Biochemist: The target is the transcription antitermination protein NusB from Corynebacterium.

Target sequence: MKSQETRSSWKRRGSRYKARRRAVDILFEAEMRDIDPVAIVEDRVVLSRLNGTDVNQVPSYTKEIVSGAAMELDRLDELIAAHLAEDWSLERIMTVDRAILRVSVWELIFNPDVPLATAIIEGVELASEYSTDVSPAYVHALLDSIAKNIDEYRAGSVTPVENSEAEAAGYPVEESIEEDSQ

Starting minibinder: MKKSYKEAKKWGEKANKYLRFMFKPEYTEEEEEKLNILNDIKHLVYIMKYVLSTISEEDFEEIAKEYLKDFESLKEEYEKIEKKIEKKEEEEEE

This is the structural model for those sequences.
Amino acid sequence: MKSQETRSSWKRRGSRYKARRRAVDILFEAEMRDIDPVAIVEDRVVLSRLNGTDVNQVPSYTKEIVSGAAMELDRLDELIAAHLAEDWSLERIMTVDRAILRVSVWELIFNPDVPLATAIIEGVELASEYSTDVSPAYVHALLDSIAKNIDEYRAGSVTPVENSEAEAAGYPVEESIEEDSQ
Amino acid sequence: MKKSYKEAKKWGEKANKYLRFMFKPEYTEEEEEKLNILNDIKHLVYIMKYVLSTISEEDFEEIAKEYLKDFESLKEEYEKIEKKIEKKEEEEEE
């Protein structure tokens, strides 16, 4: 029972990461097709059972994320929008980044069994795999900003208690940074 | 259907290459929209390839039709934004 030291680090890109990734795909698809993501999950469960193949099987954690995000969607979007840079809106960011943020913020708020650092790192990894070169830094800053208010958000607040200047989490970021860019 | 799917995969590869090698300090609104559309194409094609590779041939055409409809919509948006960028560049040259 007691081979404990390396197993959790080996699973960083394992079944939990893949479950998050599958949830991002479902939320992305739902938005592109303008349908309920729960309906996509239900279709895939039925399809998996009819075909008898594990390849189409929706992981239980994926179902949990998708159902939870769909139920709390307005709240997730409010929190994300509150932590975007002042001139940004949720509609302006990339569709896949919006899906990544919805998954990651849901996990931060509604799954306290996952350490905050893990949820943030996994969201950053999803952005690295799926999005542009600037997205991982942006996703990291936004999730970190939300995590600073985590106790209040888990208690049910949707109003940022400590909305640090989202300028550092802005999307895009370079022009608002005081670098010698001339 | 197979021809449309082959085209979508080709577009996915092109989008992925473009996004990987895009190096600019800032983007115009039109360029930003173009990047968003390309990333949507890339990700839609990725999902399509995954889903279609795991289903039976009986279900292939029905499921593929919905993804390819979405792909065609994105391709049209891309073509519109490309024309808008090209027109803007011509105006700047006088």

Structural biologist: None of these binders has been made or tested, so every structure and binding effect is a prediction.

Biochemist: In the first round, is mutating the binder's Arg20 to Pro and Phe23 to Leu likely to hurt the interaction?

Structural biologist: Yes, it likely hurts badly, and no reliable complex emerges. Both residues only graze the target's Asp133, so lost contacts explain little. Proline may disrupt the binder's first helix, though the leucine could also contribute. The starting design remains the parent.

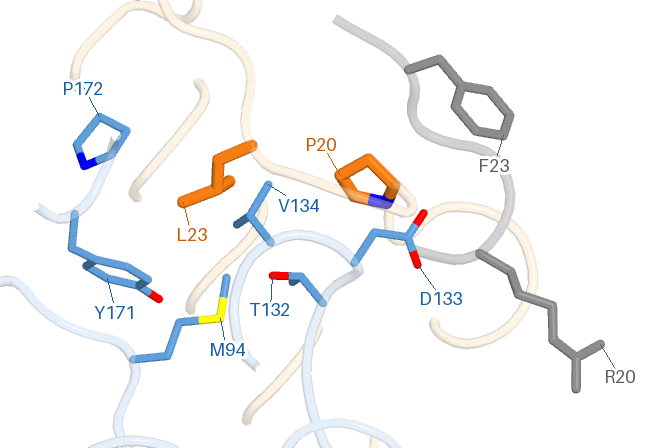
Arg20 to Pro and Phe23 to Leu, overlaid on the parent's pose near target Asp133, with old side chains gray, new ones orange and target residues blue. Here and below, any dashes link polar atoms that lie close in one sampled model; the description keeps to bonds found in a majority of the models.

Biochemist: Would Tyr50 to Glu with Tyr67 to Lys be predicted to mature affinity?

Structural biologist: No, predicted affinity erodes severely, with no trustworthy pose. In the parent, Tyr50 rests against the target's Arg22, while Tyr67 hydrogen-bonds to the target's Glu29 and Arg44. Flexible charged side chains probably cannot replace rings that offer both packing surface and a hydroxyl.

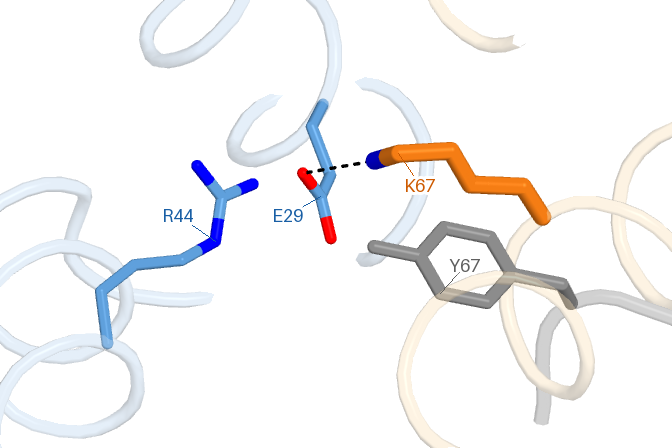
Tyr67 to Lys, with target Glu29 and Arg44.

Biochemist: Is a variant with Glu32 to Lys and Tyr46 to Phe expected to gain or lose affinity?

Structural biologist: It likely loses a great deal, and its placement becomes uncertain. Glu32 lies against the target's Trp88 and forms a salt bridge with its Arg92, which lysine would presumably repel. Tyr46 packs against the target's Tyr130, and phenylalanine keeps the ring, so I suspect the charge reversal more.

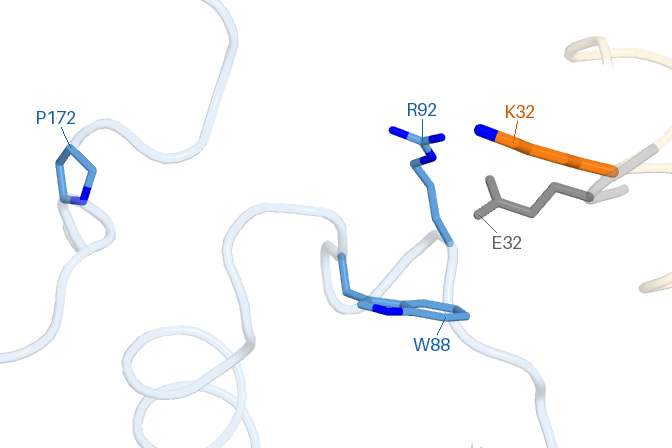
Glu32 to Lys, with target Trp88 and Arg92.

Biochemist: Are Pro25 to Gly and Leu44 to Ala likely to weaken binding?

Structural biologist: Yes, the prediction is far worse, without a dependable pose. Pro25 only brushes the target's Glu174, and Leu44 its Phe28, so the contacts don't account for it. A looser loop or a less well packed second helix might.

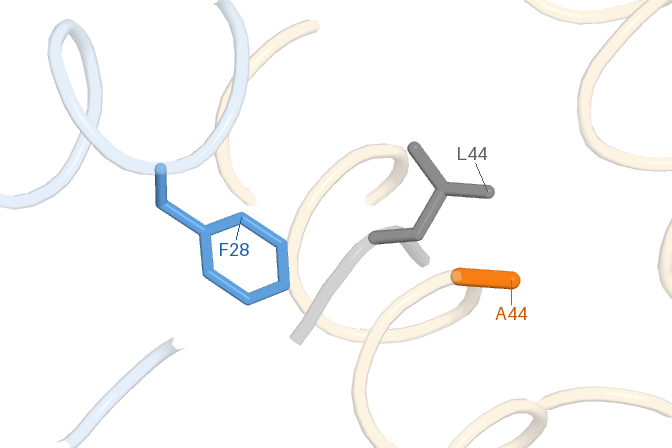
Leu44 to Ala, with target Phe28.

Biochemist: Would Glu32 to Lys be expected to mature affinity when paired with Ser56 to Gly?

Structural biologist: No, the expected loss is again large, with no credible complex. Ser56 hardly reaches the target's Asn51, whereas Glu32 pairs with its Arg92. The same result with a different partner strengthens the case against lysine here, without isolating it.

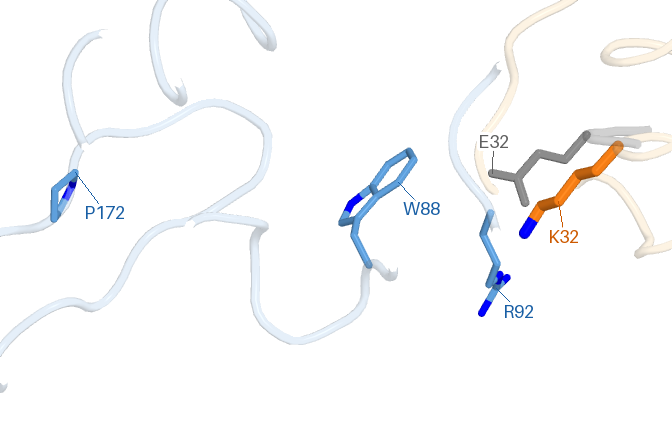
Glu32 to Lys, beside target Trp88, Arg92 and Pro172.

Biochemist: Which way does predicted affinity move with Val51 to Leu and Asp70 to Ile?

Structural biologist: It likely rises. Asp70 scarcely meets the target's Met32 and Arg33, but isoleucine packs against both, plausibly suiting methionine and the hydrocarbon part of arginine. Val51 skims the target's Arg44, while Leu51 makes no lasting contact here.

Elsewhere, the binder's Asp59 gains a hydrogen bond to target Asn51, and its Glu66 settles against target Arg33. Its Glu32 leaves target Trp88, and its Lys42 loses a hydrogen bond to the backbone of target Tyr130. This variant becomes the parent.

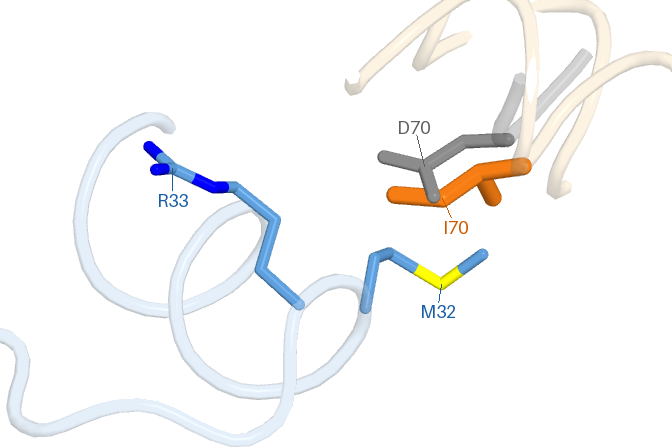
Asp70 to Ile, with target Met32 and Arg33.

Biochemist: Should Asp40 to His with Glu66 to Ala hurt the modelled interaction?

Structural biologist: Yes, it likely does heavy damage, leaving no convincing pose. Asp40 hydrogen-bonds to the target's Thr95 and sits against its Met32, where a bulkier ring may not fit. Alanine is also probably too short to keep Glu66's contact with target Arg33.

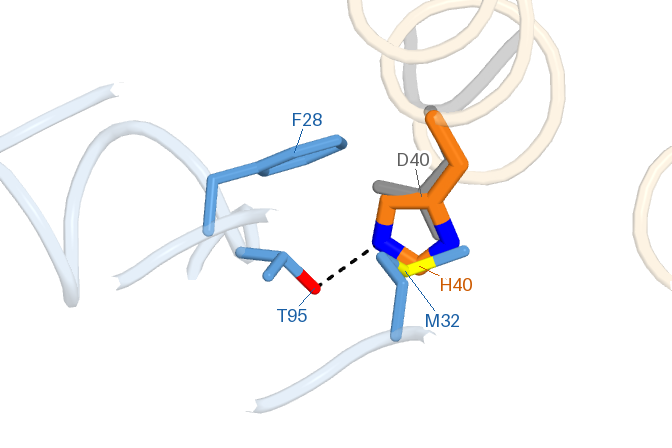
Asp40 to His, with target Phe28, Met32 and Thr95.

Biochemist: Are His43 to Gln and Tyr46 to Met predicted to be affinity-maturing?

Structural biologist: No, predicted affinity stays about flat. Gln43 lacks the histidine's hydrogen bond to target Asp25 but still nestles against target Phe28, Val96 and Tyr130. Met46, like the tyrosine, packs against that same Tyr130. Filling this space may matter more than having rings. The parent is unchanged.

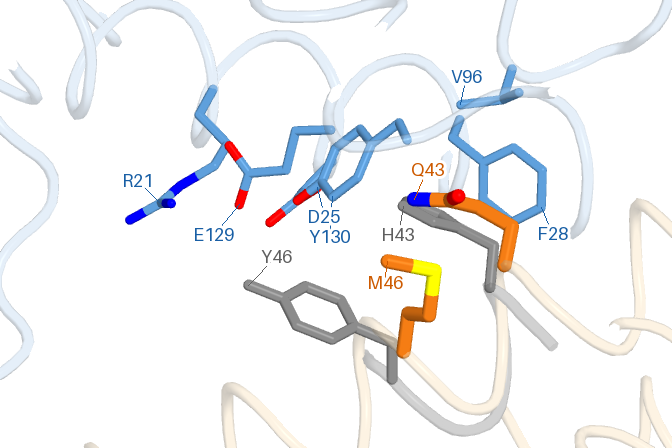
His43 to Gln and Tyr46 to Met, with target Asp25, Phe28, Val96 and Tyr130.

Biochemist: Do Glu66 to Asp and Leu74 to Phe bring a predicted gain or a loss?

Structural biologist: Likely a loss. Asp66 turns packing against target Arg33 into a salt bridge, and Phe74 keeps the leucine's contact with target Met32. However, the binder's Asp40 comes off that methionine and its Ile47 off target Asp25, although its Ser56 backbone gains a hydrogen bond to target Asn51. The larger ring may nudge the helices out of position.

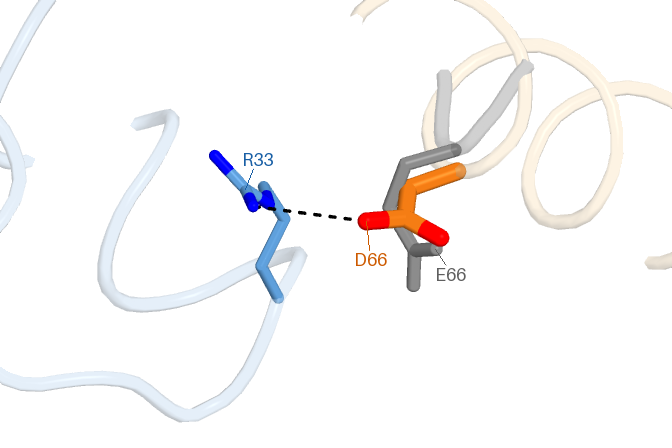
Glu66 to Asp, with target Arg33.

Biochemist: Would Lys42 to His and Tyr67 to Glu be expected to harm binding?

Structural biologist: Yes, they likely weaken it. Glu67 forms a salt bridge with target Arg44, but puts a negative charge beside target Glu29, where tyrosine donated a hydrogen bond. With opposite charges nearby, either charged replacement may meet repulsion. His42 loses the lysine's faint contact with target Tyr130 and Ser131. The binder's Phe23 picks up target Tyr171, while its Asp59 releases target Asn51.

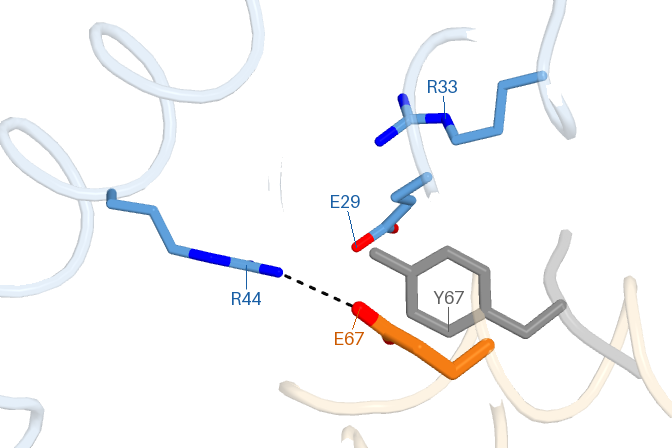
Tyr67 to Glu, with target Glu29, Arg33 and Arg44.

Biochemist: Is Pro25 to Glu with Ile47 to Leu expected to mature affinity?

Structural biologist: Yes, it is predicted to, and both mutations carry forward. The contacts don't show why. Leu47 packs against target Asp25 and Phe28 just as isoleucine does, and Glu25 gives up the proline's contact with target Val173. The binder's Asp59 and Glu66 also let go of target Asn51 and Arg33, respectively. Leucine may simply suit the helix better.

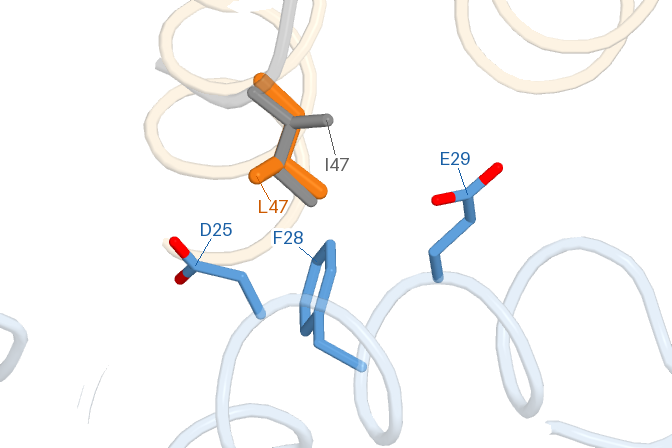
Ile47 to Leu, with target Asp25, Phe28 and Glu29.

Biochemist: How does computed affinity fare with Phe23 to Arg and Leu44 to Glu?

Structural biologist: It likely drops steeply, despite new contacts from the binder's Ile55 and Ser56 to target Asn51. Arg23 loses the phenylalanine's packing against target Asp133. Leu44 only grazes target Phe28, and Glu44 lightly touches both that ring and target Met32. A charge in such nonpolar surroundings is probably costly.

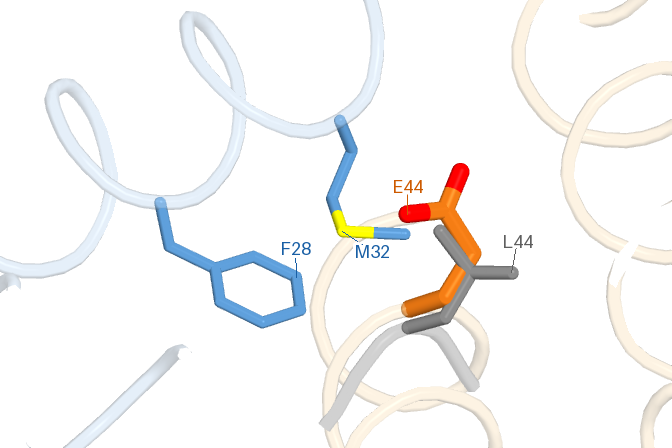
Leu44 to Glu, with target Phe28 and Met32.

Biochemist: Are Lys42 to Gly and Ile63 to Val likely to hurt?

Structural biologist: Yes, the predicted damage is large. In this parent Lys42 hydrogen-bonds to the backbone of target Tyr130. Glycine removes that bond and may destabilize the helix. Ile63 just reaches target Arg44 and Leu47, and the shorter valine brushes only the leucine.

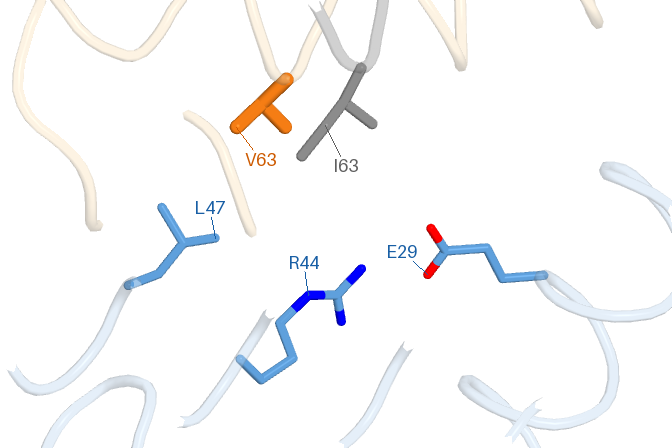
Ile63 to Val, with target Arg44 and Leu47.

Biochemist: From the predictions, would you call Tyr46 to Gln with Tyr50 to Lys affinity-maturing?

Structural biologist: No, modelled affinity erodes. Gln46 loses the packing against target Tyr130 that methionine preserves, suggesting a need for nonpolar surface. Lys50 abandons the tyrosine's packing and hydrogen bond with target Arg22 for a salt bridge with target Asp25. The binder's His43 meanwhile loses its bond to that aspartate, perhaps through competition.

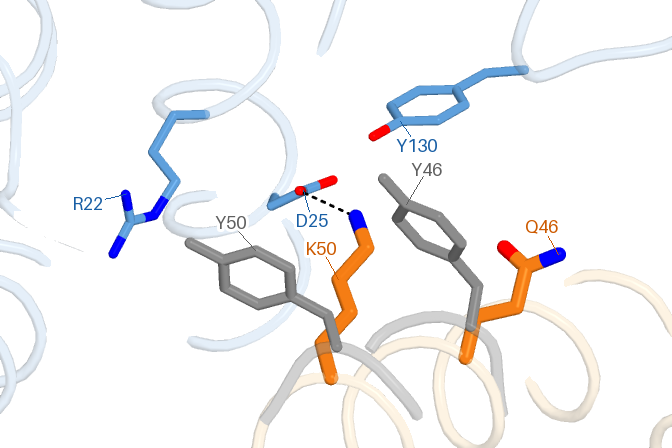
Tyr46 to Gln and Tyr50 to Lys, with target Arg22, Asp25 and Tyr130.

Biochemist: Is predicted affinity gained or lost with Leu44 to Glu and Leu74 to Val?

Structural biologist: Much is likely lost, and the complex cannot be placed reliably. Valine may fall short of target Met32, which Leu74 packs against. Leu44 makes only glancing contact with target Phe28, yet every pair that replaces it fares very poorly, so it may support the binder's own fold.

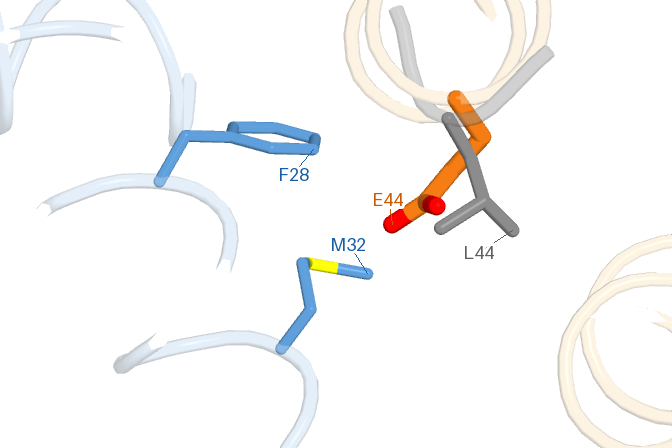
Leu44 to Glu, overlaid on the parent's pose beside target Phe28 and Met32.

Biochemist: Do Asn36 to Leu and Ile70 to Thr impair the modelled interaction?

Structural biologist: Yes, they likely do. Leu36 packs against target Met94, but its side chain cannot make the asparagine's hydrogen bond to the backbone of target Arg92. The smaller, more polar Thr70 keeps target Met32 and loses target Arg33, although the binder's Glu66 regains that arginine. Either loss could be responsible.

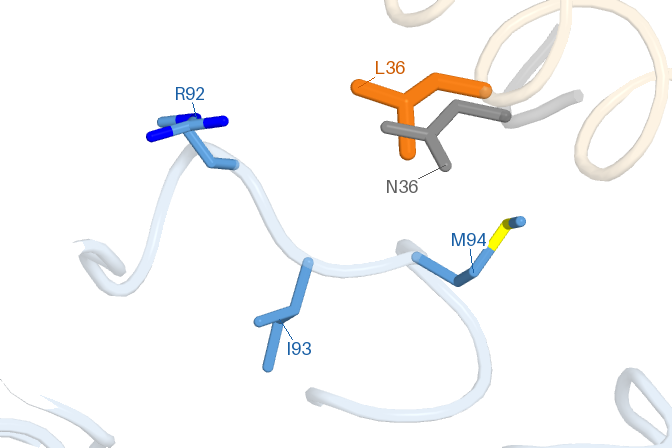
Asn36 to Leu, with target Arg92, Ile93 and Met94.

Biochemist: Would Glu32 to Leu with Ile63 to Arg be predicted to mature affinity?

Structural biologist: Yes, affinity is expected to improve, making this the new parent. Leu32 trades the salt bridge with target Arg92 for packing against target Val173, and the binder's own Glu29 takes over the bridge. Unlike lysine, leucine brings no positive charge toward that arginine.

Where Ile63 makes only light contact, Arg63 packs against target Leu47 and forms a salt bridge with target Asp43, though it lies near the like-charged target Arg44. The binder's Glu66 also returns to target Arg33. Neither mutation can take sole credit.

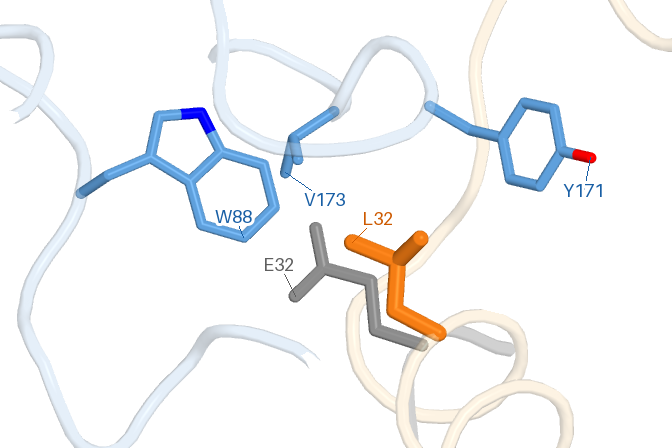
Glu32 to Leu, with the old binder overlaid on the new pose beside target Trp88, Tyr171 and Val173.

Biochemist: Do Glu26 to Asp and Glu92 to Trp raise or lower predicted affinity?

Structural biologist: Likely neither, so the parent stays. Glu26 lies against the target's Glu174, and the shorter aspartate withdraws, perhaps shedding repulsion and packing in similar measure. Binder position 92 has no persistent target contact with either side chain.

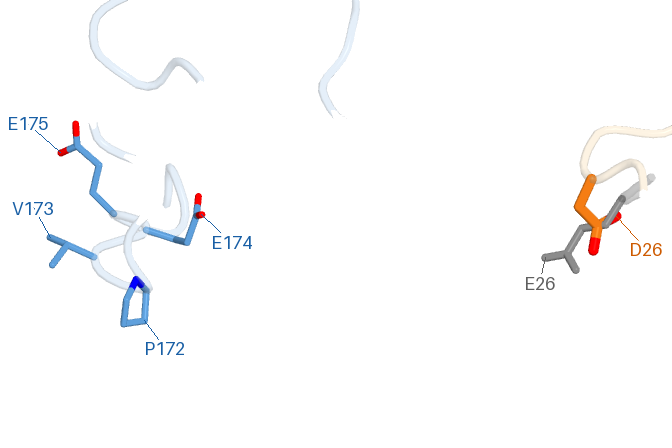
Glu26 to Asp, with target Pro172, Val173 and Glu174.

Biochemist: Which design comes out best overall?

Structural biologist: The one carrying Pro25 to Glu, Glu32 to Leu, Ile47 to Leu, Val51 to Leu, Ile63 to Arg and Asp70 to Ile. It is predicted to bind far better than the start, with a confidently modelled interface.

Final sequence: MKKSYKEAKKWGEKANKYLRFMFKEEYTEEELEKLNILNDIKHLVYLMKYLLSTISEEDFEERAKEYLKIFESLKEEYEKIEKKIEKKEEEEEE

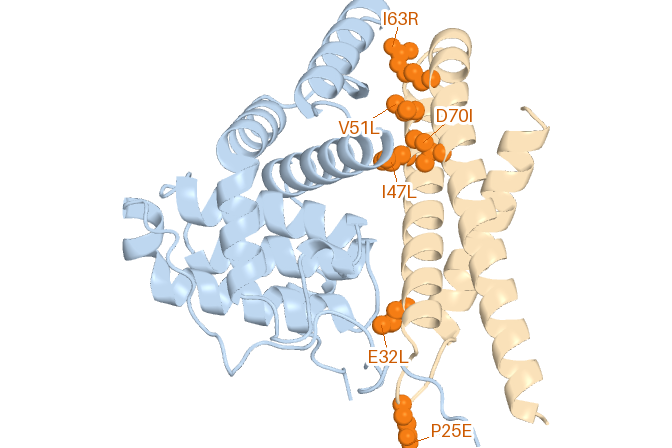
The whole final complex, with the target pale blue, the binder pale orange and side chains that differ from the start as orange spheres.

Biochemist: What does this target want from a binder?

Structural biologist: The predictions favor nonpolar packing from the binder's second and third helices: Leu47 against target Phe28, Ile70 and Leu74 against target Met32, and Leu32 against target Val173. Binder position 43 takes histidine or glutamine among target Phe28, Val96 and Tyr130, with tyrosine or methionine beside it at 46.

Around that, they favor well-placed polar groups. The binder's Tyr50 meets target Arg22, and its Tyr67 spans target Glu29 and Arg44. Its Asn36 bonds to the backbone of target Arg92, and its Asp40 to target Thr95. Its Glu29, Arg63 and Glu66 pair with target Arg92, Asp43 and Arg33, respectively.

Since the mutations come in pairs, individual blame remains an inference. Still, the predictions argue against lysine at binder position 32, charges at 44, 50 or 67, shrinking Leu44, and proline or glycine within the helices. A new salt bridge is not enough when packing or hydrogen bonds are given up with it.